Researcher: The target is PTS ascorbate transporter subunit IIB.

Target sequence: MNKLNILFVCGAGLGSSFAAQMSTEDVLNKLGVEAKLDHVDISSAVSMKPDIIITAENFRSQFEKFSLDSSTDIIYLRNIVSKPEIEEKITPVLTAKGVM

Starting nanobody, numbered sequentially: QVQLQESGGGLVQPGSSLRLSCAASGFTFSESFMHWVRQAPGKGPEWVSIIDDDGGYANYATSVKGRFSISRDNPSKTLYLQMNSLRPEDSAVYYCARLYAYYDEDYYGGDYDYRGQGTQVTVSS

A model of the two together, with the target as the first chain:
């Protein structure tokens, strides 16, 4: 079983990062996918080279200033607690990584 | 017409407990994630705690973890913060707030779209 490393970045505050993490954990449990979840700041997320970065749409311009590792995928959410949106956007990424 | 009304603050000694309440109206409380934030004089707002819509999951700032407990009662549309082992550094105005979960490229607000007027907590010898 592959253990993906997923990092959350929602810069408004710790509360929004926890909300996104909680909702994503529920989606991953539903999909039967095991992952290591954590939340960090932008620079740490880029330097740690995780499998997936999950963040909010308002961070797009900030992340575009960085050169992401080619193995890192990034997901931008409009509603950080929407399980339907999270499932829709994460499923093709998980499939491409061979964990589902 | 979202309204949030905090209550339960006061002047207490270190080591005391207080329970804050937040009465909510004007929105579907049972579908909203809720925060507690606090602001001490001369400082910026500090996030304290979050609770999901049904109360199944909660989290806390490291400065209060183990001492504070967030809870909610959806039928009465009320959010709570139980504060134990209070310290002088917990002195602040405490606000309940509704999570702002919608982000677009033009978003530049904080974690919440609405908050109440706040309730003062003062921990002093």
């Amino acid at each position: 079983m592959n253990k993906l490393n997923i990092l959350f970045v929602c810069g408004a505050g710790l509360g929004s990062s926890f909300a996104a993490q909680m909702s994503t954990e529920d989606v991953l449990n539903k999909l039967g996918v095991e992952a290591k979840l954590d939340h960090v700041d932008i620079s740490s997320a880029v330097s740690m080279k995780p499998d997936i970065i999950i963040t909010a749409e308002n961070f797009r311009s900030q992340f575009e200033k960085f050169s992401l590792d080619s193995s890192t995928d990034i997901i931008y959410l409009r509603n950080i607690v929407s399980k339907p949106e999270i499932e829709e956007k994460i499923t093709p990424v998980l499939t491409a990584k061979g964990v589902m | 017409q979202v309204q949030l009304q905090e209550s339960g603050g006061g002047l207490v000694q270190p080591g005391s407990s207080l329970r804050l309440s937040c009465a909510a109206s004007g929105f579907t409380f049972s579908e909203s994630f809720m925060h507690w934030v606090r602001q001490a004089p001369g400082k910026g707002p500090e996030w304290v705690s979050i609770i999901d819509d049904d109360g199944g999951y909660a989290n806390y700032a490291t400065s209060v973890k183990g001492r504070f407990s967030i809870s909610r009662d959806n039928p009465s549309k009320t959010l709570y913060l139980q504060m134990n082992s209070l310290r002088p550094e917990d002195s602040a105005v405490y606000y309940c707030a509704r999570l702002y979960a919608y982000y677009d490229e033009d978003y530049y607000g904080g974690d919440y779209d609405y908050r109440g007027q706040g309730t003062q907590v003062t921990v002093s010898s």

All structures and binding effects discussed here are computed, not measured.

What does F33N do in the binder's CDR1?

Modeller: It is predicted to be deleterious. Phe33 rests against the target's Ala19 and Val81, whereas the Asn33 mutant cannot be placed reliably. A small polar amide probably suits that hydrophobic patch poorly, so Phe33 stays.

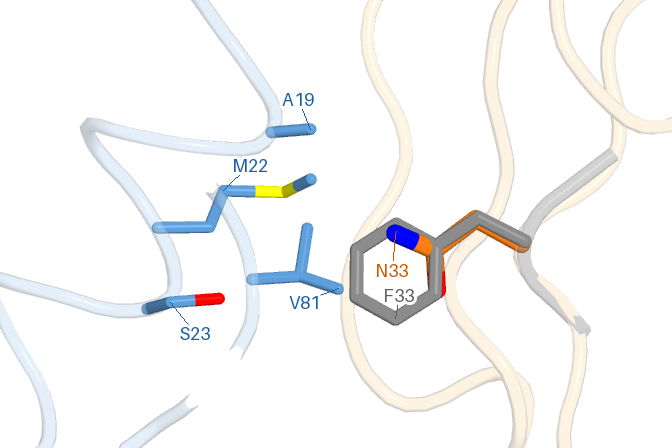
F33N overlaid on the earlier pose, with the old side chain gray, the new one orange, and target Ala19, Met22, Ser23 and Val81 blue. Here and below, any dashes link polar atoms that lie close in one sampled model; only those that persist from model to model count as bonds in the text.

Researcher: What about Y57K in CDR2?

Modeller: The modelled interface improves greatly. Tyr57 lies against the target's Met22. Lysine keeps that contact and adds a salt bridge to Asp26 on the same helix. Its hydrocarbon stem and charged tip seem well matched to a nonpolar spot beside an acid. This mutant becomes the working design.

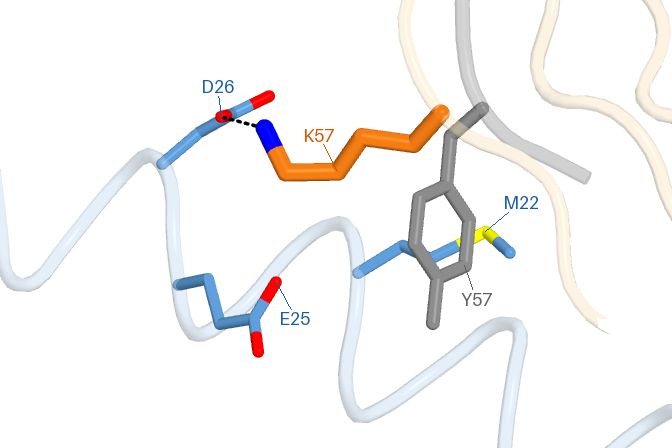
Y57K with target Met22, Glu25 and Asp26.

Researcher: Back in CDR1, how does F33M fare?

Modeller: It is predicted to bind far worse. In the working design, Phe33 covers the target's Ala19, Met22 and Val81; with methionine, the binding mode is uncertain. Taken with asparagine, this suggests that the patch favors a broad, rigid ring, and that hydrophobicity alone is insufficient.

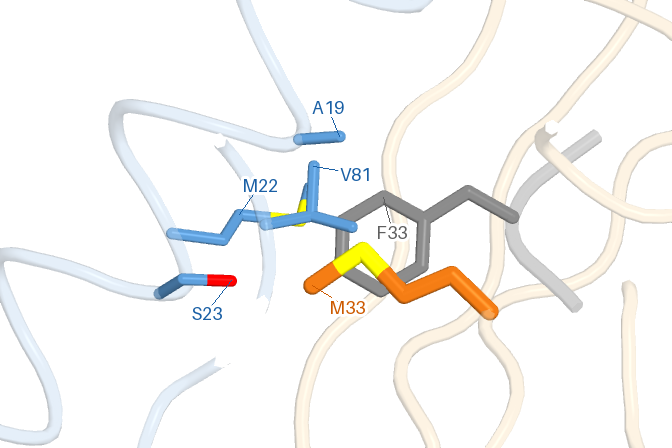
F33M with target Ala19, Met22, Ser23 and Val81.

Researcher: And Y103F in CDR3?

Modeller: The predicted effect is strongly negative. Phenylalanine keeps tyrosine's packing against target Ala56 and Ile80 and its backbone hydrogen bond with Arg78, but loses Gly11 and Asn58. The binder's Asp104 also loses its backbone bond to Asn58. The hydroxyl may help seat this stretch of the loop.

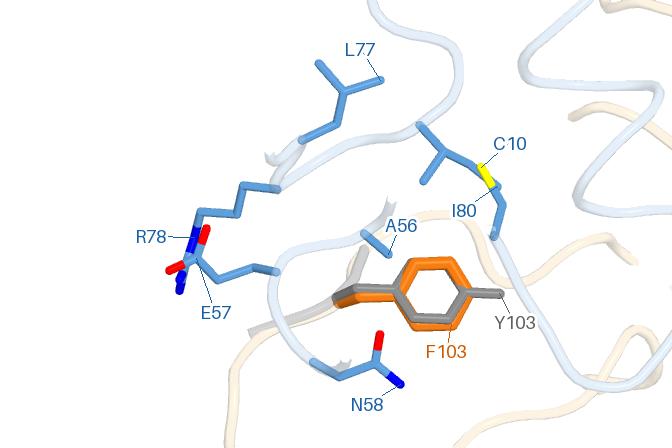
Y103F with target residues including Ala56, Asn58, Arg78 and Ile80.

Researcher: What happens with Y112W, further along CDR3?

Modeller: It is predicted to be neutral. Neither ring makes lasting contact with the target, which may be why the extra bulk matters little. The working design keeps Tyr112.

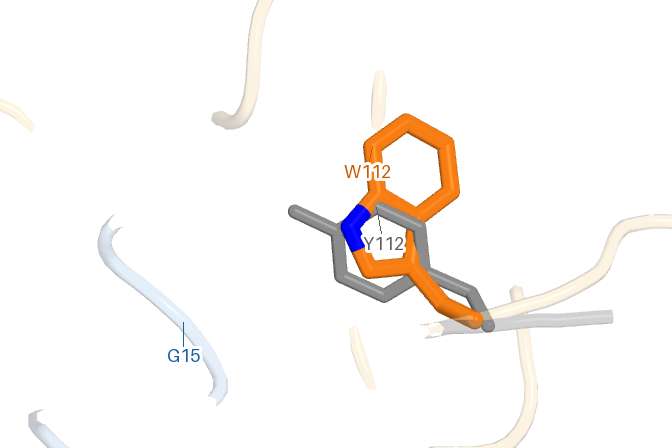
Y112W with target Gly15.

Researcher: And G110D in the same loop?

Modeller: The modelled interface is essentially unchanged. Neither glycine nor aspartate engages the target consistently, so the added charge apparently has no partner there. Gly110 stays.

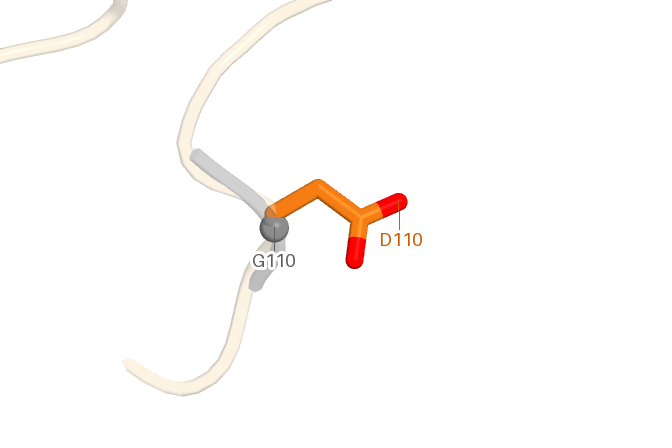
G110D, with no target residue close enough to draw.

Researcher: What does D52W do in CDR2?

Modeller: It is predicted to be highly deleterious. Asp52 only grazes the target's Met22, and the tryptophan mutant has no dependable placement. There may be too little room for so large a ring.

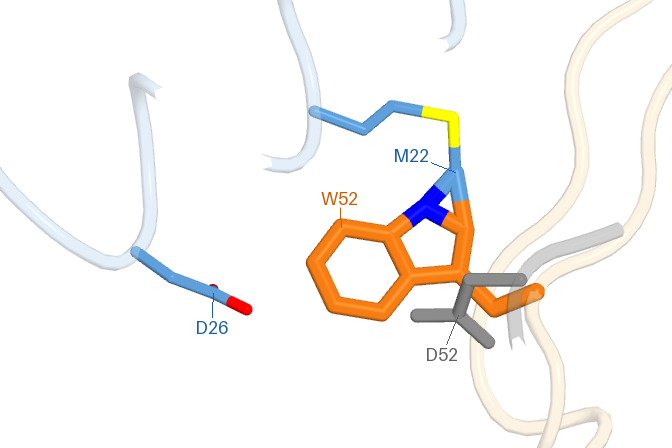
D52W with target Met22 and Asp26.

Researcher: How about E105I in CDR3?

Modeller: The modelled interface deteriorates. Glu105 sits near the like charge of target Glu57 but forms a salt bridge with target Arg60. Isoleucine holds on to neither. The binder also loses Tyr103's contact with target Gly11 and Asp104's backbone bond to target Asn58. These losses seem to outweigh any relief from repulsion.

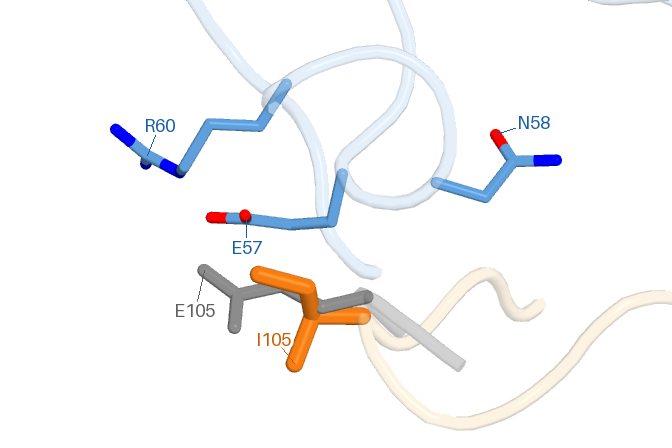
E105I with target Glu57, Asn58 and Arg60.

Researcher: And Y100R, also in CDR3?

Modeller: This mutant is predicted to bind better. Tyr100 has no persistent target contact, and arginine merely brushes the target's Ile80, so the contacts do not explain the gain. Arg100 joins Lys57 in the working design.

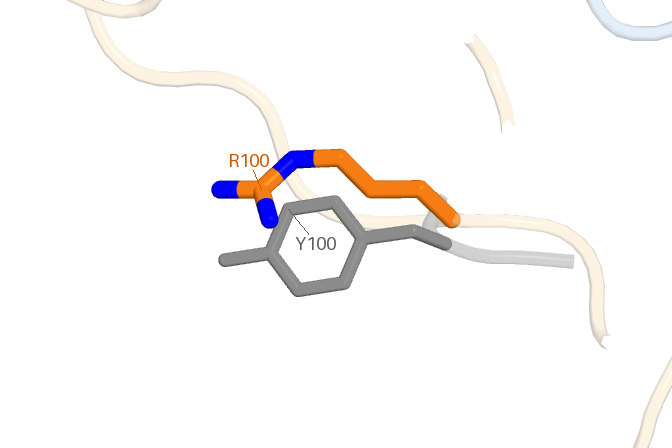
Y100R, with no target residue within drawing range.

Researcher: What about its neighbor, with L99F?

Modeller: The modelled interface deteriorates sharply. Leu99 sits against the target's helical Ser16 and Ala19. Phenylalanine also reaches Ile80 and Val81, and binder Asp111 gains a hydrogen bond to Ser16, but binder Asp104 loses its backbone bond to target Asn58. Despite making more contact, the ring may push CDR3 out of position.

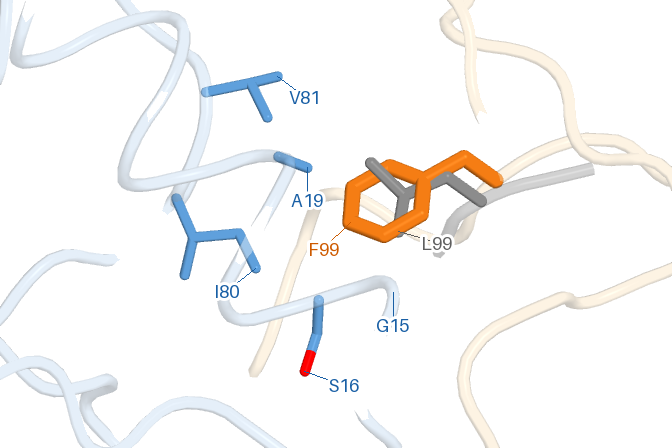
L99F with target Gly15, Ser16, Ala19, Ile80 and Val81.

Researcher: How does A101S in CDR3 compare with the working design?

Modeller: The predicted effect is neutral. Both residues bond to target Ile80 backbone to backbone, which needs no particular side chain. Binder Asp111 loses its packing and backbone bond with target Ser16, at no evident net cost. Ala101 stays.

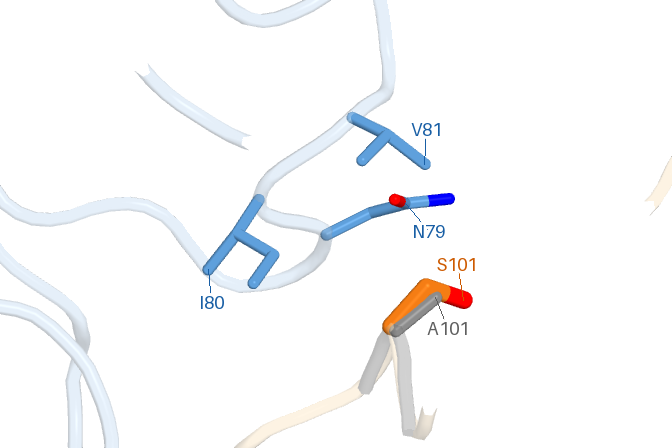
A101S with target Asn79, Ile80 and Val81.

Researcher: Returning to CDR2, what does K57I do?

Modeller: It is predicted to bind worse. Lys57 now forms salt bridges with the target's Glu25 and Asp26. Isoleucine keeps only the packing against Met22, and binder Asp104 loses its bond to target Asn58. Since tyrosine, lysine and isoleucine all reach Met22, lysine's advantage probably lies in its charge.

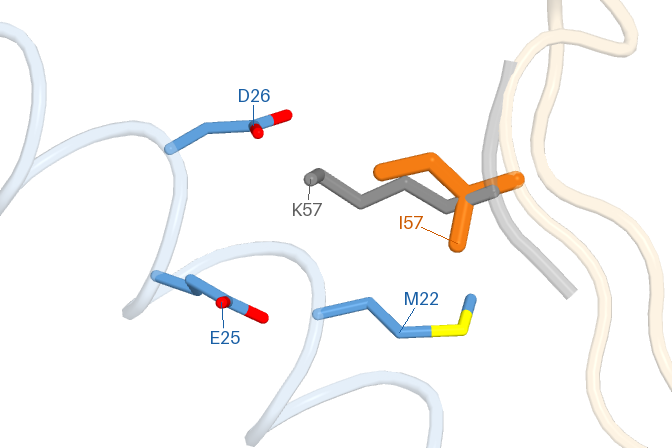
K57I with target Met22, Glu25 and Asp26.

Researcher: And D111E in CDR3?

Modeller: Predicted binding stays about the same. Both acids nestle against target Gly13 and Ser16. Aspartate hydrogen-bonds to the backbone of Gly15 and Ser16, while glutamate bonds to that of Ala12 and Ser16, plus the Ser16 side chain. This loop-to-helix junction seems to accept a carboxylate at either length. Asp111 is retained.

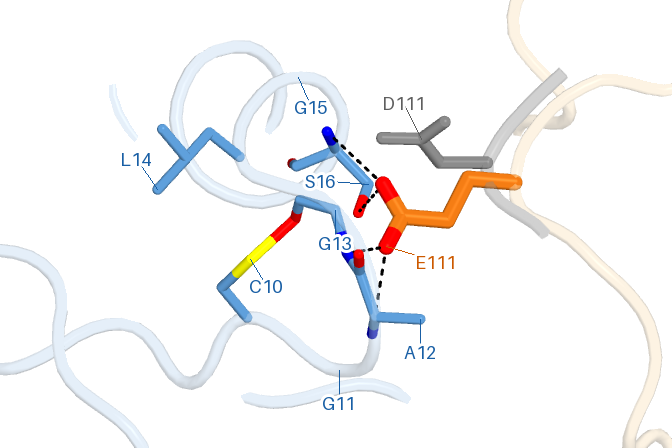
D111E with the target stretch from Cys10 to Ser16.

Researcher: What comes of L99T in that loop?

Modeller: The predicted effect is negative. Leucine's packing against target Ser16 and Ala19 dwindles to a glancing contact with Ala19. Binder Ile50 shifts from target Gly15 to Phe18, while binder Asp111 leaves Gly13 and bonds to Ser16's side chain instead of its backbone. Threonine is probably too short and polar to fill leucine's place.

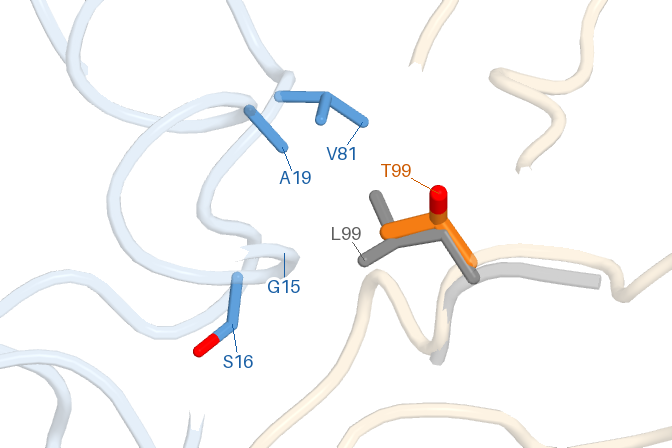
L99T with target Gly15, Ser16, Ala19 and Val81.

Researcher: And L99H?

Modeller: It is predicted to bind much worse. Histidine still meets target Ser16 and Ala19, and binder Asp111 gains contacts with Gly15 and Ser16. However, the binder's Ala101, Tyr102 and Asp104 lose their hydrogen bonds to target Ile80, Asn79 and Asn58, respectively. As with phenylalanine, a ring here appears to disturb the rest of CDR3. Leu99 stays.

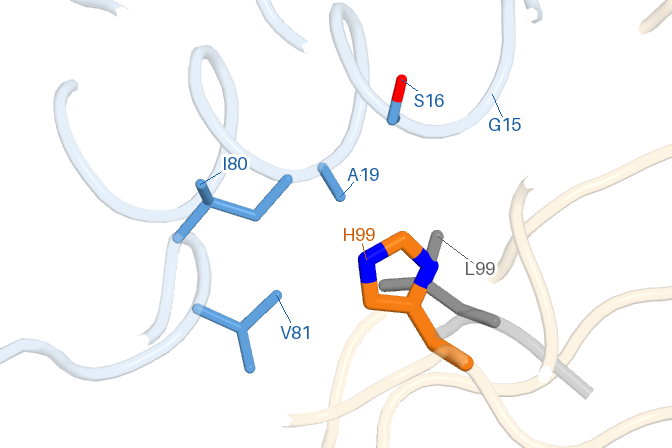
L99H with target Gly15, Ser16, Ala19, Ile80 and Val81.

Researcher: What does G109I do in CDR3?

Modeller: It is predicted to be deleterious. Gly109 just skims target Ala12, whereas isoleucine settles against Ala56 and Ile80. Binder Tyr103 shifts from Ala56 to target Glu57 and Arg78, suggesting competition for space. Binder Ala101 gains contact with target Val81, but Leu99 loses target Ala19 and Tyr102 loses its hydrogen bond to target Asn79.

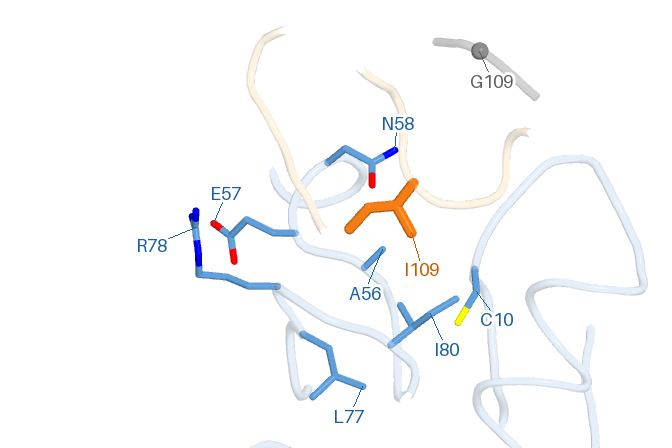
G109I, with the old binder overlaid on the new pose, near target Ala56, Glu57, Arg78 and Ile80.

Researcher: How about D52N in CDR2?

Modeller: It is predicted to be beneficial. Both residues only brush target Met22, and binder Ile50 loses its contact with Met22, so the contacts offer no clear explanation. Removing a negative charge near the target's acidic helix, without tryptophan's bulk, may help. Asn52 enters the working design.

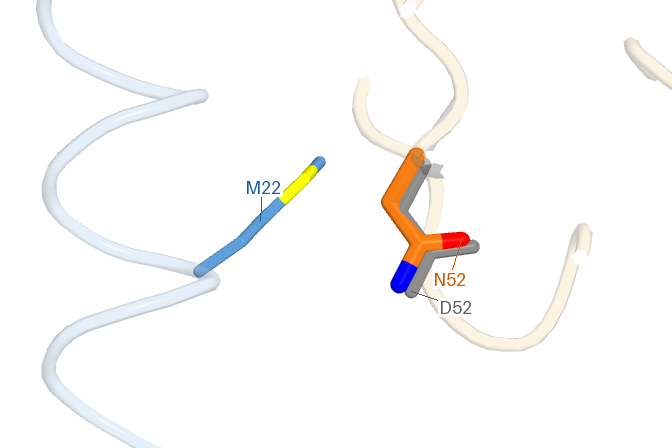
D52N with target Met22.

Researcher: Which design ranks highest overall?

Modeller: The one carrying D52N+Y57K+Y100R. It is predicted to bind far better than the start, and its interface is modelled with confidence.

Its sequence: QVQLQESGGGLVQPGSSLRLSCAASGFTFSESFMHWVRQAPGKGPEWVSIINDDGGKANYATSVKGRFSISRDNPSKTLYLQMNSLRPEDSAVYYCARLRAYYDEDYYGGDYDYRGQGTQVTVSS

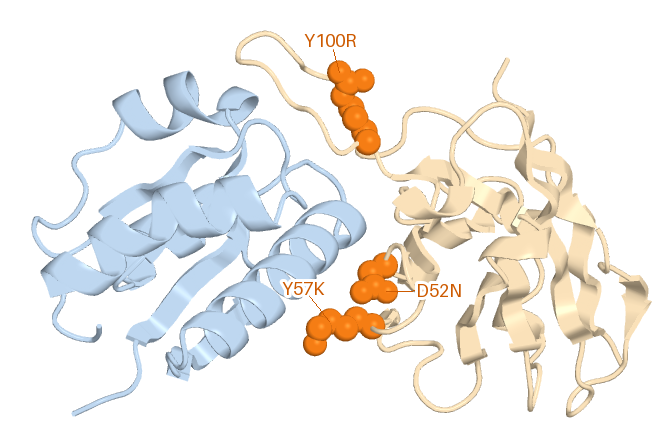
The final complex, with the target pale blue, the binder pale orange and the side chains from D52N+Y57K+Y100R as orange spheres.

Researcher: What does this target want from a binder?

Modeller: The predictions favor close packing along the target helix from Leu14 to Met22, supplied by an aromatic Phe33 together with His35, Trp47, Ile50, Asn59 and Leu99. Beside the target's Glu25 and Asp26, they favor a long, positive side chain at binder position 57. They also prefer a small neutral amide at 52 and arginine at 100, for less certain reasons.

In CDR3, they favor preserving the backbone bonds from Ala101, Tyr103 and Asp104 to target Ile80, Arg78 and Asn58, along with Tyr102's bond to target Asn79. Binder position 103 does better with its hydroxyl, 105 with glutamate than isoleucine, and 111 accepts either acid.

They disfavor losing the ring at 33 or the charge at 57, adding bulk at 52 or 109, and replacing Leu99 with a ring or a short polar residue. Added contacts bring no predicted benefit in the mutants where CDR3 gives up its hydrogen bonds to target Asn58, Asn79 or Ile80.